# Changing a minibinder against inosine-5'-monophosphate dehydrogenase

The target, from Bacillota: MFVKNKMTSNPFTISPAQTIPDAQEIIKNHGIKRLPVVENGKLVGVVSRGDIVKVSPSKATALSMGEITYLLAKTKISSIMAKNPVTVSPNALLEEAALLMRDNDIGFLPVVENDKLVGIITEGDIFDSFIELLGFREPGTRMTIEVEDAPGMLSMITSTFAKFNANITHVAVYSSAFGKSNVVIGTNSLNTGDIEKYIDQQGCRIIYKLQNK

The starting 63-residue minibinder: SESLEELRRRSKRSKRWRLMLLARLLRDAKEDRIDSPNGNVVVFRFTKEGGELLEELEREARS

The two are predicted to dock like this:
């Protein structure tokens, strides 16, 4: 899975010449936490809700609300933005983007190709992509089936799902103790009784089942 | 580099560490493809420990 497959390709952006109220409006209206700062198509920084909070006067200040409003309206994004942000290529793996986020303690990466901003990707996007790949939130049935570690057992299980018109959404396989394997299989079907009966008749054991409606 | 046990322990405390554990499991997994009547199905092959942790993450994500 690549960054380009899960990134937001047309992110909201802001100019370095714009001001804090301009950024606040975009952040508020669209429910986002971070904005790429772009000048002539080129990424020049990133500004966050936290960056705005850091420069905003506290209630302990002697400034009036009118003075605070005026000060913020004169503050350019270029003066508060993070310069030289960590970026990722659209051709990078999602795992590589996740490592960059961990290693730099950040939850947001601008996606850059040839010095141009082509998208954004967040921790949430990567997590949701892995959740989607593994089918954790999709409606349907997930089973863990213990099988003998023998040739053709995975093929038999997948053919059983096809026999009963259950579409397979994901498959994972791992070894268990005693020369056996566990097959984790997901389907978008909630009606798996015939499948379960057939699998039991083949001498396999269904050790876990979970359904999302 | 963090051990898988350390990642598992930290994943209980934050979504970021849960993401790191999941990314590690998928990086270490072997990807394969099998034919099915409805097209190609992607198969992920894990170690015993990796697969058990994957299923633990599934149960936690649903709760």
């Amino acid at each position: 899975m690549f960054v380009k497959n899960k990134m937001t390709s047309n992110p909201f952006t802001i100019s370095p010449a714009q001001t804090i109220p301009d950024a606040q409006e975009i952040i508020k209206n669209h429910g986002i936490k971070r904005l790429p700062v772009v000048e002539n198509g080129k990424l020049v920084g990133v500004v966050s809700r936290g960056d705005i909070v850091k420069v905003s006067p506290s209630k302990a200040t002697a400034l009036s609300m009118g003075e605070i409003t005026y000060l913020l309206a004169k503050t350019k994004i270029s003066s508060i933005m993070a310069k030289n942000p960590v970026t990722v290529s659209p051709n990078a793996l999602l795992e590589e983007a996740a490592l960059l986020m961990r290693d730099n303690d950040i939850g947001f990466l601008p996606v850059v190709e040839n010095d141009k901003l082509v998208g954004i990707i967040t921790e949430g996007d990567i997590f949701d992509s892995f959740i989607e790949l593994l089918g954790f939130r999709e409606p349907g049935t997930r089973m863990t089936i213990e099988v003998e570690d023998a040739p053709g057992m995975l093929s038999m299980i997948t053919s059983t799902f096809a026999k009963f018109n259950a579409n397979i959404t994901h498959v994972a396989v791992y070894s268990s103790a005693f020369g056996k394997s566990n097959v984790v299989i997901g389907t978008n079907s909630l009606n798996t009784g015939d499948i379960e009966k057939y699998i039991d008749q083949q001498g396999c054991r269904i050790i876990y089942k979970l359904q999302n409606k | 580099s963090e051990s898988l046990e350390e990642l598992r322990r930290r994943s209980k405390r934050s979504k970021r560490w849960r993401l790191m554990l999941l990314a590690r499991l998928l990086r270490d997994a072997k990807e394969d493809r099998i034919d099915s009547p409805n097209g190609n199905v992607v198969v992920f092959r894990f170690t015993k420990e990796g697969g058990e942790l994957l299923e633990e993450l599934e149960r936690e994500a649903r709760s």

The binder's second helix lies against a hydrophobic patch around target Phe127 and Phe130, with Asp105 and Glu123 at its edge. Its second strand pairs with the target strand at Val171 and Val173, and its third helix runs past target Phe136, Arg142 and Tyr174. Throughout, residues numbered 63 or lower are the binder's, and higher numbers are the target's.

All structures and binding outcomes here are computed, with none measured in an experiment. Each variant is built on and compared with the incumbent, the best design so far.

## F44R

Will F44R let the binder engage the target more strongly?

Result: Yes, more strongly in the prediction, and this variant becomes the incumbent. Like Phe44, Arg44 touches target Leu133 and forms backbone hydrogen bonds with Val171 and Val173. These unchanged contacts do not explain the gain.

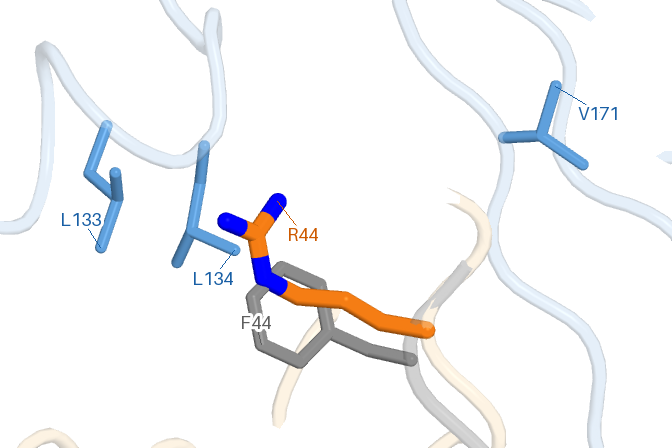
F44R beside Leu133, Leu134 and Val171, with the old side chain gray, the new one orange and target residues blue. Each close-up shows one of several predicted models, with close polar atoms joined by dashes; only those that persist from model to model count as bonds in the text.

## E58N

Is binding enhanced by the E58N variant?

Result: No, predicted binding is diminished, and the incumbent stays. Asn58 in the third helix still touches target Phe136 but loses the glutamate's salt bridge to Arg142, and Glu55 leaves Val184. The missing negative charge is the likely cost.

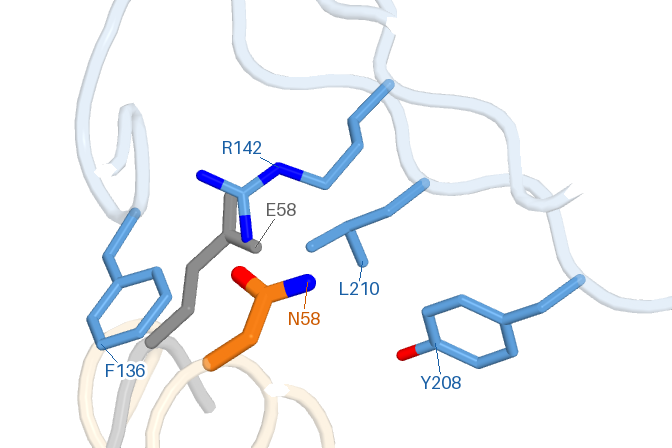
E58N with target Phe136, Arg142, Tyr208 and Leu210.

## N38D

Is N38D beneficial, detrimental or neutral?

Result: Neutral in the prediction, so it is not kept. This loop residue rests against target Asn167 as either amide or acid, and the added charge finds no new partner.

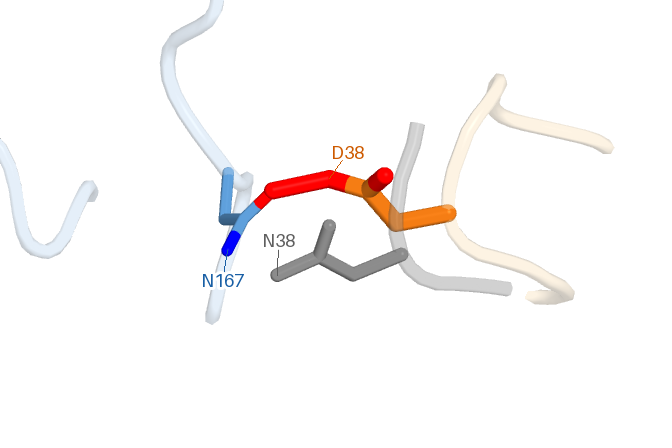
N38D with target Asn167.

## L26M

Does L26M leave binding unchanged?

Result: Yes, predicted binding is essentially unchanged, and Leu26 stays. Methionine meets the same target residues from the second helix, Phe130, Leu133 and Leu134, while Arg27 gains contact with Glu95. Either hydrophobic side chain appears to suit this patch.

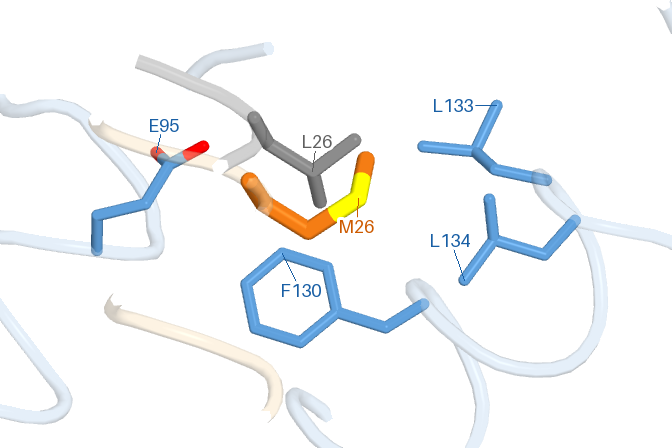
L26M with target Glu95, Phe130, Leu133 and Leu134.

## A61V

Will A61V let the binder engage the target more strongly?

Result: Yes, the modelled engagement is stronger, and A61V joins the incumbent. Ala61, late in the third helix, offers only a backbone hydrogen bond to target Arg137. Valine trades that for packing against Phe127, Ile131, Phe136 and Arg137, probably filling hydrophobic space that alanine leaves open. Arg62 also gains a hydrogen bond to the Gly135 backbone.

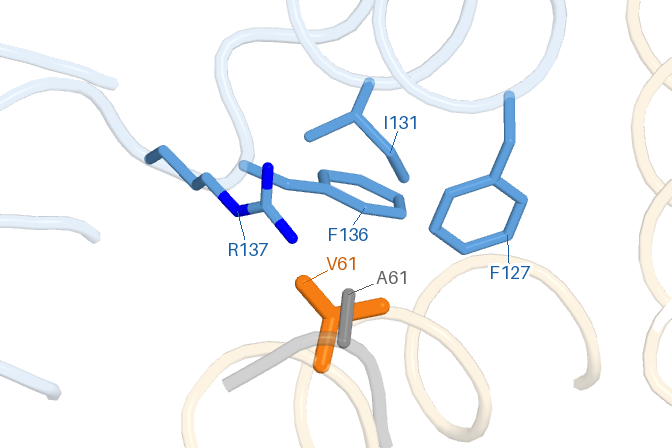
A61V with target Phe127, Ile131, Phe136 and Arg137.

## L22H and F46I

Is binding enhanced by the variant with L22H and F46I?

Result: No, predicted binding is greatly diminished, and both are discarded. In the second helix, His22 keeps target Phe127 but loses Phe130, as do Leu19 and Ala23. Ile46 preserves the strand's contacts with Ala172 and Val173. A polar ring may sit poorly on the aromatic patch, but the two effects cannot be separated.

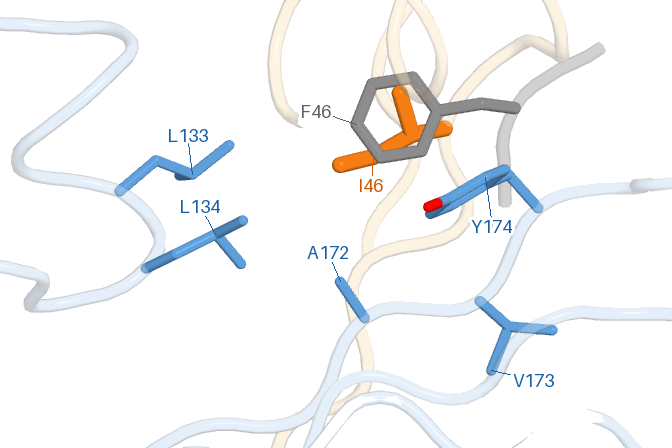
F46I with target Leu133, Leu134, Ala172, Val173 and Tyr174.

## R27M

Is R27M beneficial, detrimental or neutral?

Result: Neutral by prediction, and the incumbent stands. Arg27 in the second helix has no lasting hold on the target. Methionine reaches Glu95, but a nonpolar chain probably gains little beside a carboxylate.

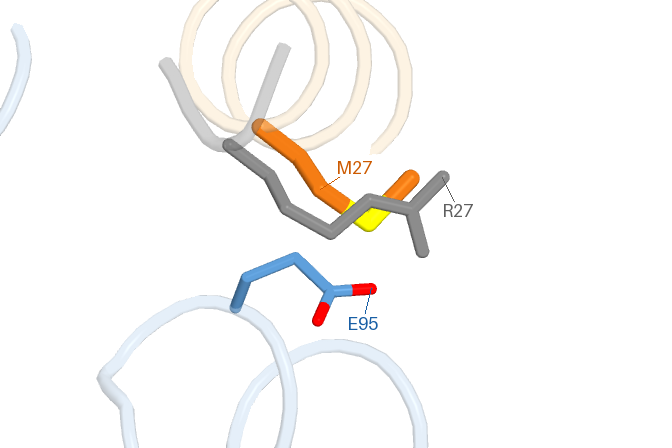
R27M with target Glu95.

## R16P and L22Q

Do R16P and L22Q together leave binding unchanged?

Result: No, predicted binding drops sharply, and neither is kept. Arg16 forms salt bridges with target Asp105 and Glu123 and hydrogen bonds to the backbone of Asp105 and Ile106, whereas Pro16 only touches Arg102. Gln22 still meets Phe127 and Phe130, but Leu19 loses both. Lost charge, proline's strain on the helix and a polar group among aromatics could each contribute.

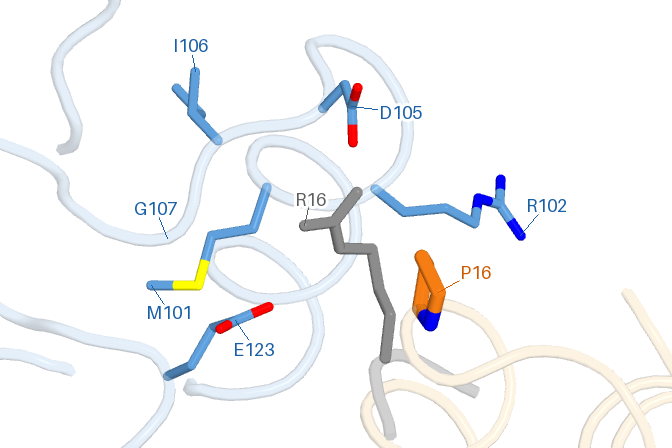
R16P with target Arg102, Asp105, Ile106 and Glu123.

## F46M

Will F46M let the binder engage the target more strongly?

Result: No, far less strongly in the prediction, so Phe46 stays. Met46 keeps the backbone pairing with target Val173 but loses Ala172. Leu26 and Arg44 also leave Leu133, and Val61 leaves Phe136. The rigid ring may brace the surrounding interface in a way a flexible chain cannot.

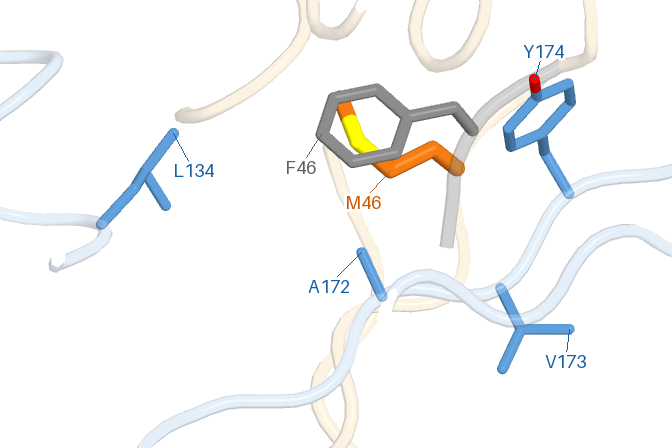
F46M with target Leu134, Ala172, Val173 and Tyr174.

## R62A

Is binding enhanced by the R62A variant?

Result: No, predicted binding is essentially unaltered, and Arg62 remains. Near the binder's end, arginine hydrogen-bonds to the backbone of target Gly135 and Phe136 and lies against Leu210, which alanine merely grazes. Removing the repulsion from nearby Arg142 may offset those losses.

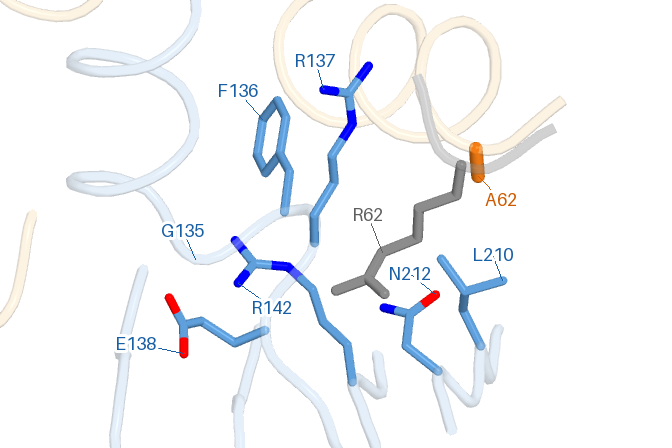
R62A with target Gly135, Phe136, Arg142 and Leu210.

## R44V

Is R44V beneficial, detrimental or neutral?

Result: Strongly detrimental in the prediction, and it is dropped. Val44 retains target Leu133 and the strand pairing, so local contacts do not explain the loss. Farther away, Arg18 and Leu19 leave Phe127, and Leu19 leaves Phe130, suggesting that the second helix shifts.

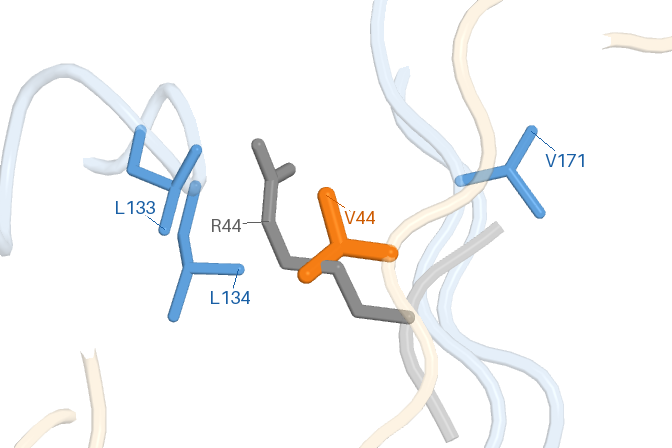
R44V with target Leu133, Leu134 and Val171.

## S36I and L54F

Do S36I and L54F together leave binding unchanged?

Result: No, predicted binding goes up, and both enter the incumbent. In the loop, Ile36 settles against target Thr158, which serine only brushes. In the third helix, Phe54 keeps Leu134 and Phe136 and also reaches Ala172. Leu57 gains Phe136, and Arg44 now hydrogen-bonds to the Leu133 backbone. Added hydrophobic bulk plausibly improves the fit, though neither change can be credited alone.

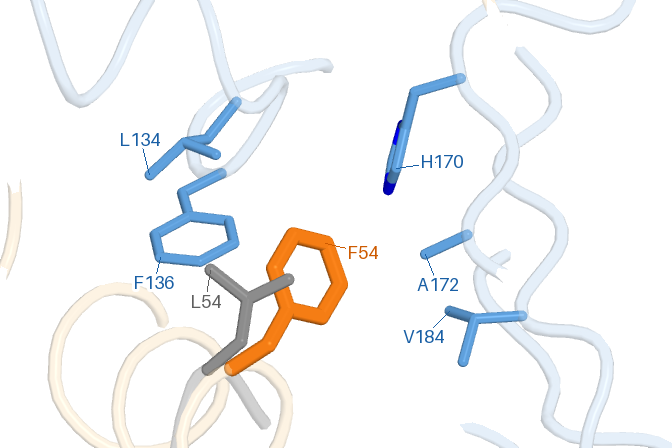
L54F with target Leu134, Phe136 and Ala172.

## R44F and R62L

Will R44F with R62L let the binder engage the target more strongly?

Result: No, the modelled engagement is much weaker, and both arginines stay. Phe44 keeps the strand pairing but loses the hydrogen bond to target Leu133. Leu62 touches Phe136, Leu210 and Asn212 without arginine's hydrogen bonds. The earlier F44R and R62A results point toward position 44, although leucine at 62 may carry its own cost.

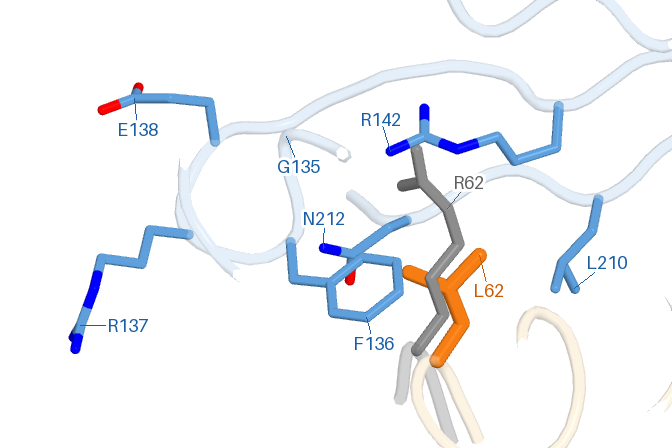
R62L with target Gly135, Phe136, Glu138, Leu210 and Asn212.

## N38Q and G51R

Is binding enhanced by the variant with N38Q and G51R?

Result: No, predicted binding is greatly diminished, and the pair is discarded. In the incumbent, Asn38 only skims target Ala162, and Gly51 in the third helix skims Tyr174. The variant cannot be placed reliably on the target, so its contacts are unknown. Arginine may crowd the space at position 51, but that is conjecture.

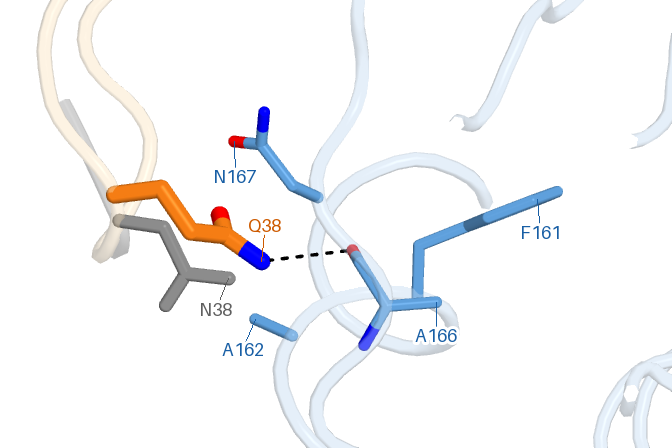
N38Q with target Phe161, Ala162, Ala166 and Asn167.

## E52Q and E58D

Is the pairing of E52Q and E58D beneficial, detrimental or neutral?

Result: Neutral as predicted, so the incumbent stands. In the third helix, Gln52 has less contact with target Tyr174, while Asp58 keeps Phe136 and the salt bridge to Arg142. Set beside E58N, this suggests that charge matters more than length at position 58.

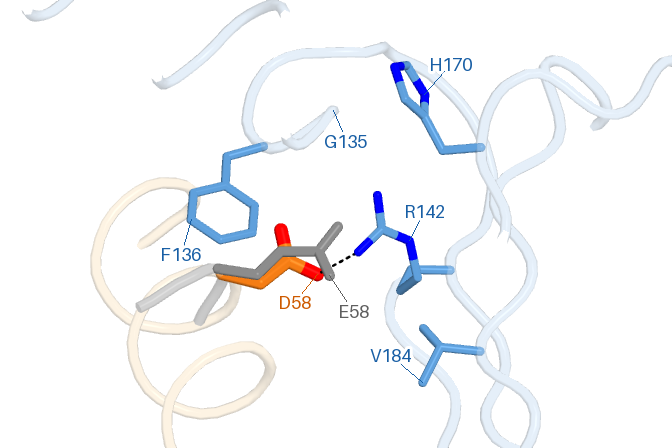
E58D with target Phe136 and Arg142.

## R16M

Does R16M leave binding unchanged?

Result: No, predicted binding goes down, and Arg16 stays. Methionine touches target Glu123 but forms neither the salt bridges to Asp105 and Glu123 nor the hydrogen bonds to the Asp105 and Ile106 backbone. Since methionine suits a helix, the lost polar contacts are the likely cause.

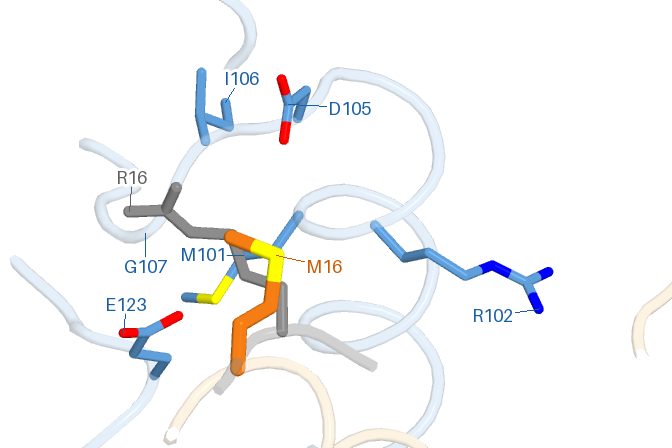
R16M with target Arg102, Asp105, Ile106 and Glu123.

## L19Y

Will L19Y let the binder engage the target more strongly?

Result: No, less strongly in the prediction, and Leu19 stays. From the second helix, leucine nestles among target Ala98, Glu123, Ile126 and Phe127. Tyrosine loses Ala98 and Ile126, while Arg16 and Trp17 leave Arg102. The ring is probably too large for this recess.

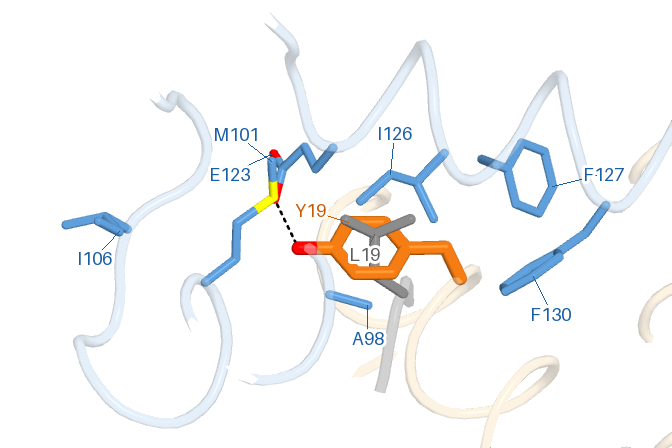
L19Y with target Ala98, Glu123, Ile126 and Phe127.

## The final design and what the target wants

The best design carries S36I, F44R, L54F and A61V. It is predicted to bind far better than the start, with a confidently modelled interface.

Its sequence: SESLEELRRRSKRSKRWRLMLLARLLRDAKEDRIDIPNGNVVVRRFTKEGGELFEELEREVRS

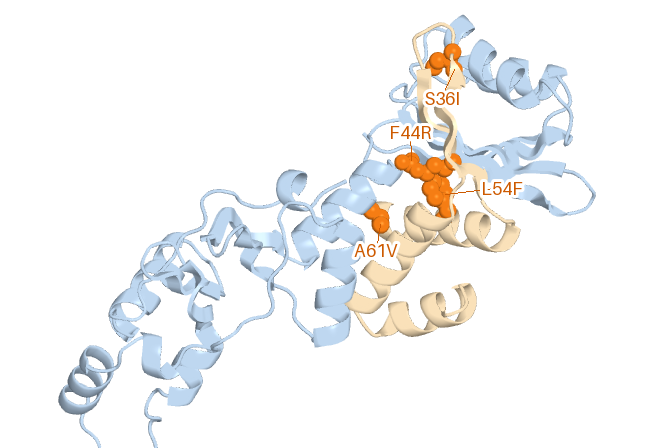
The final complex, with the target pale blue, the binder pale orange and the side chains that differ from the start as orange spheres.

Along the second helix, the predictions favor hydrophobic side chains of the right size: leucine at 19 by target Ile126, and leucine or methionine at 26 by Phe130. Leucine is also the safer choice at 22, though polar replacements were tried only alongside other changes. Charge appears to matter at the edges, with Arg16 facing target Asp105 and Glu123, and an acid at 58 facing Arg142.

On the strand paired with target Val171 and Val173, the predictions favor arginine at 44 and phenylalanine at 46. Backbone pairing alone is not enough, since it persists in variants that fare much worse. They also favor more nonpolar bulk from Val61 near target Ile131 and Phe136, and from Ile36 and Phe54 as a pair. Positions 27, 38 and 62 tolerate the single changes tried.

The predictions argue against removing the charge at 16 or 58, and against tyrosine at 19, valine at 44, methionine at 46, and N38Q combined with G51R.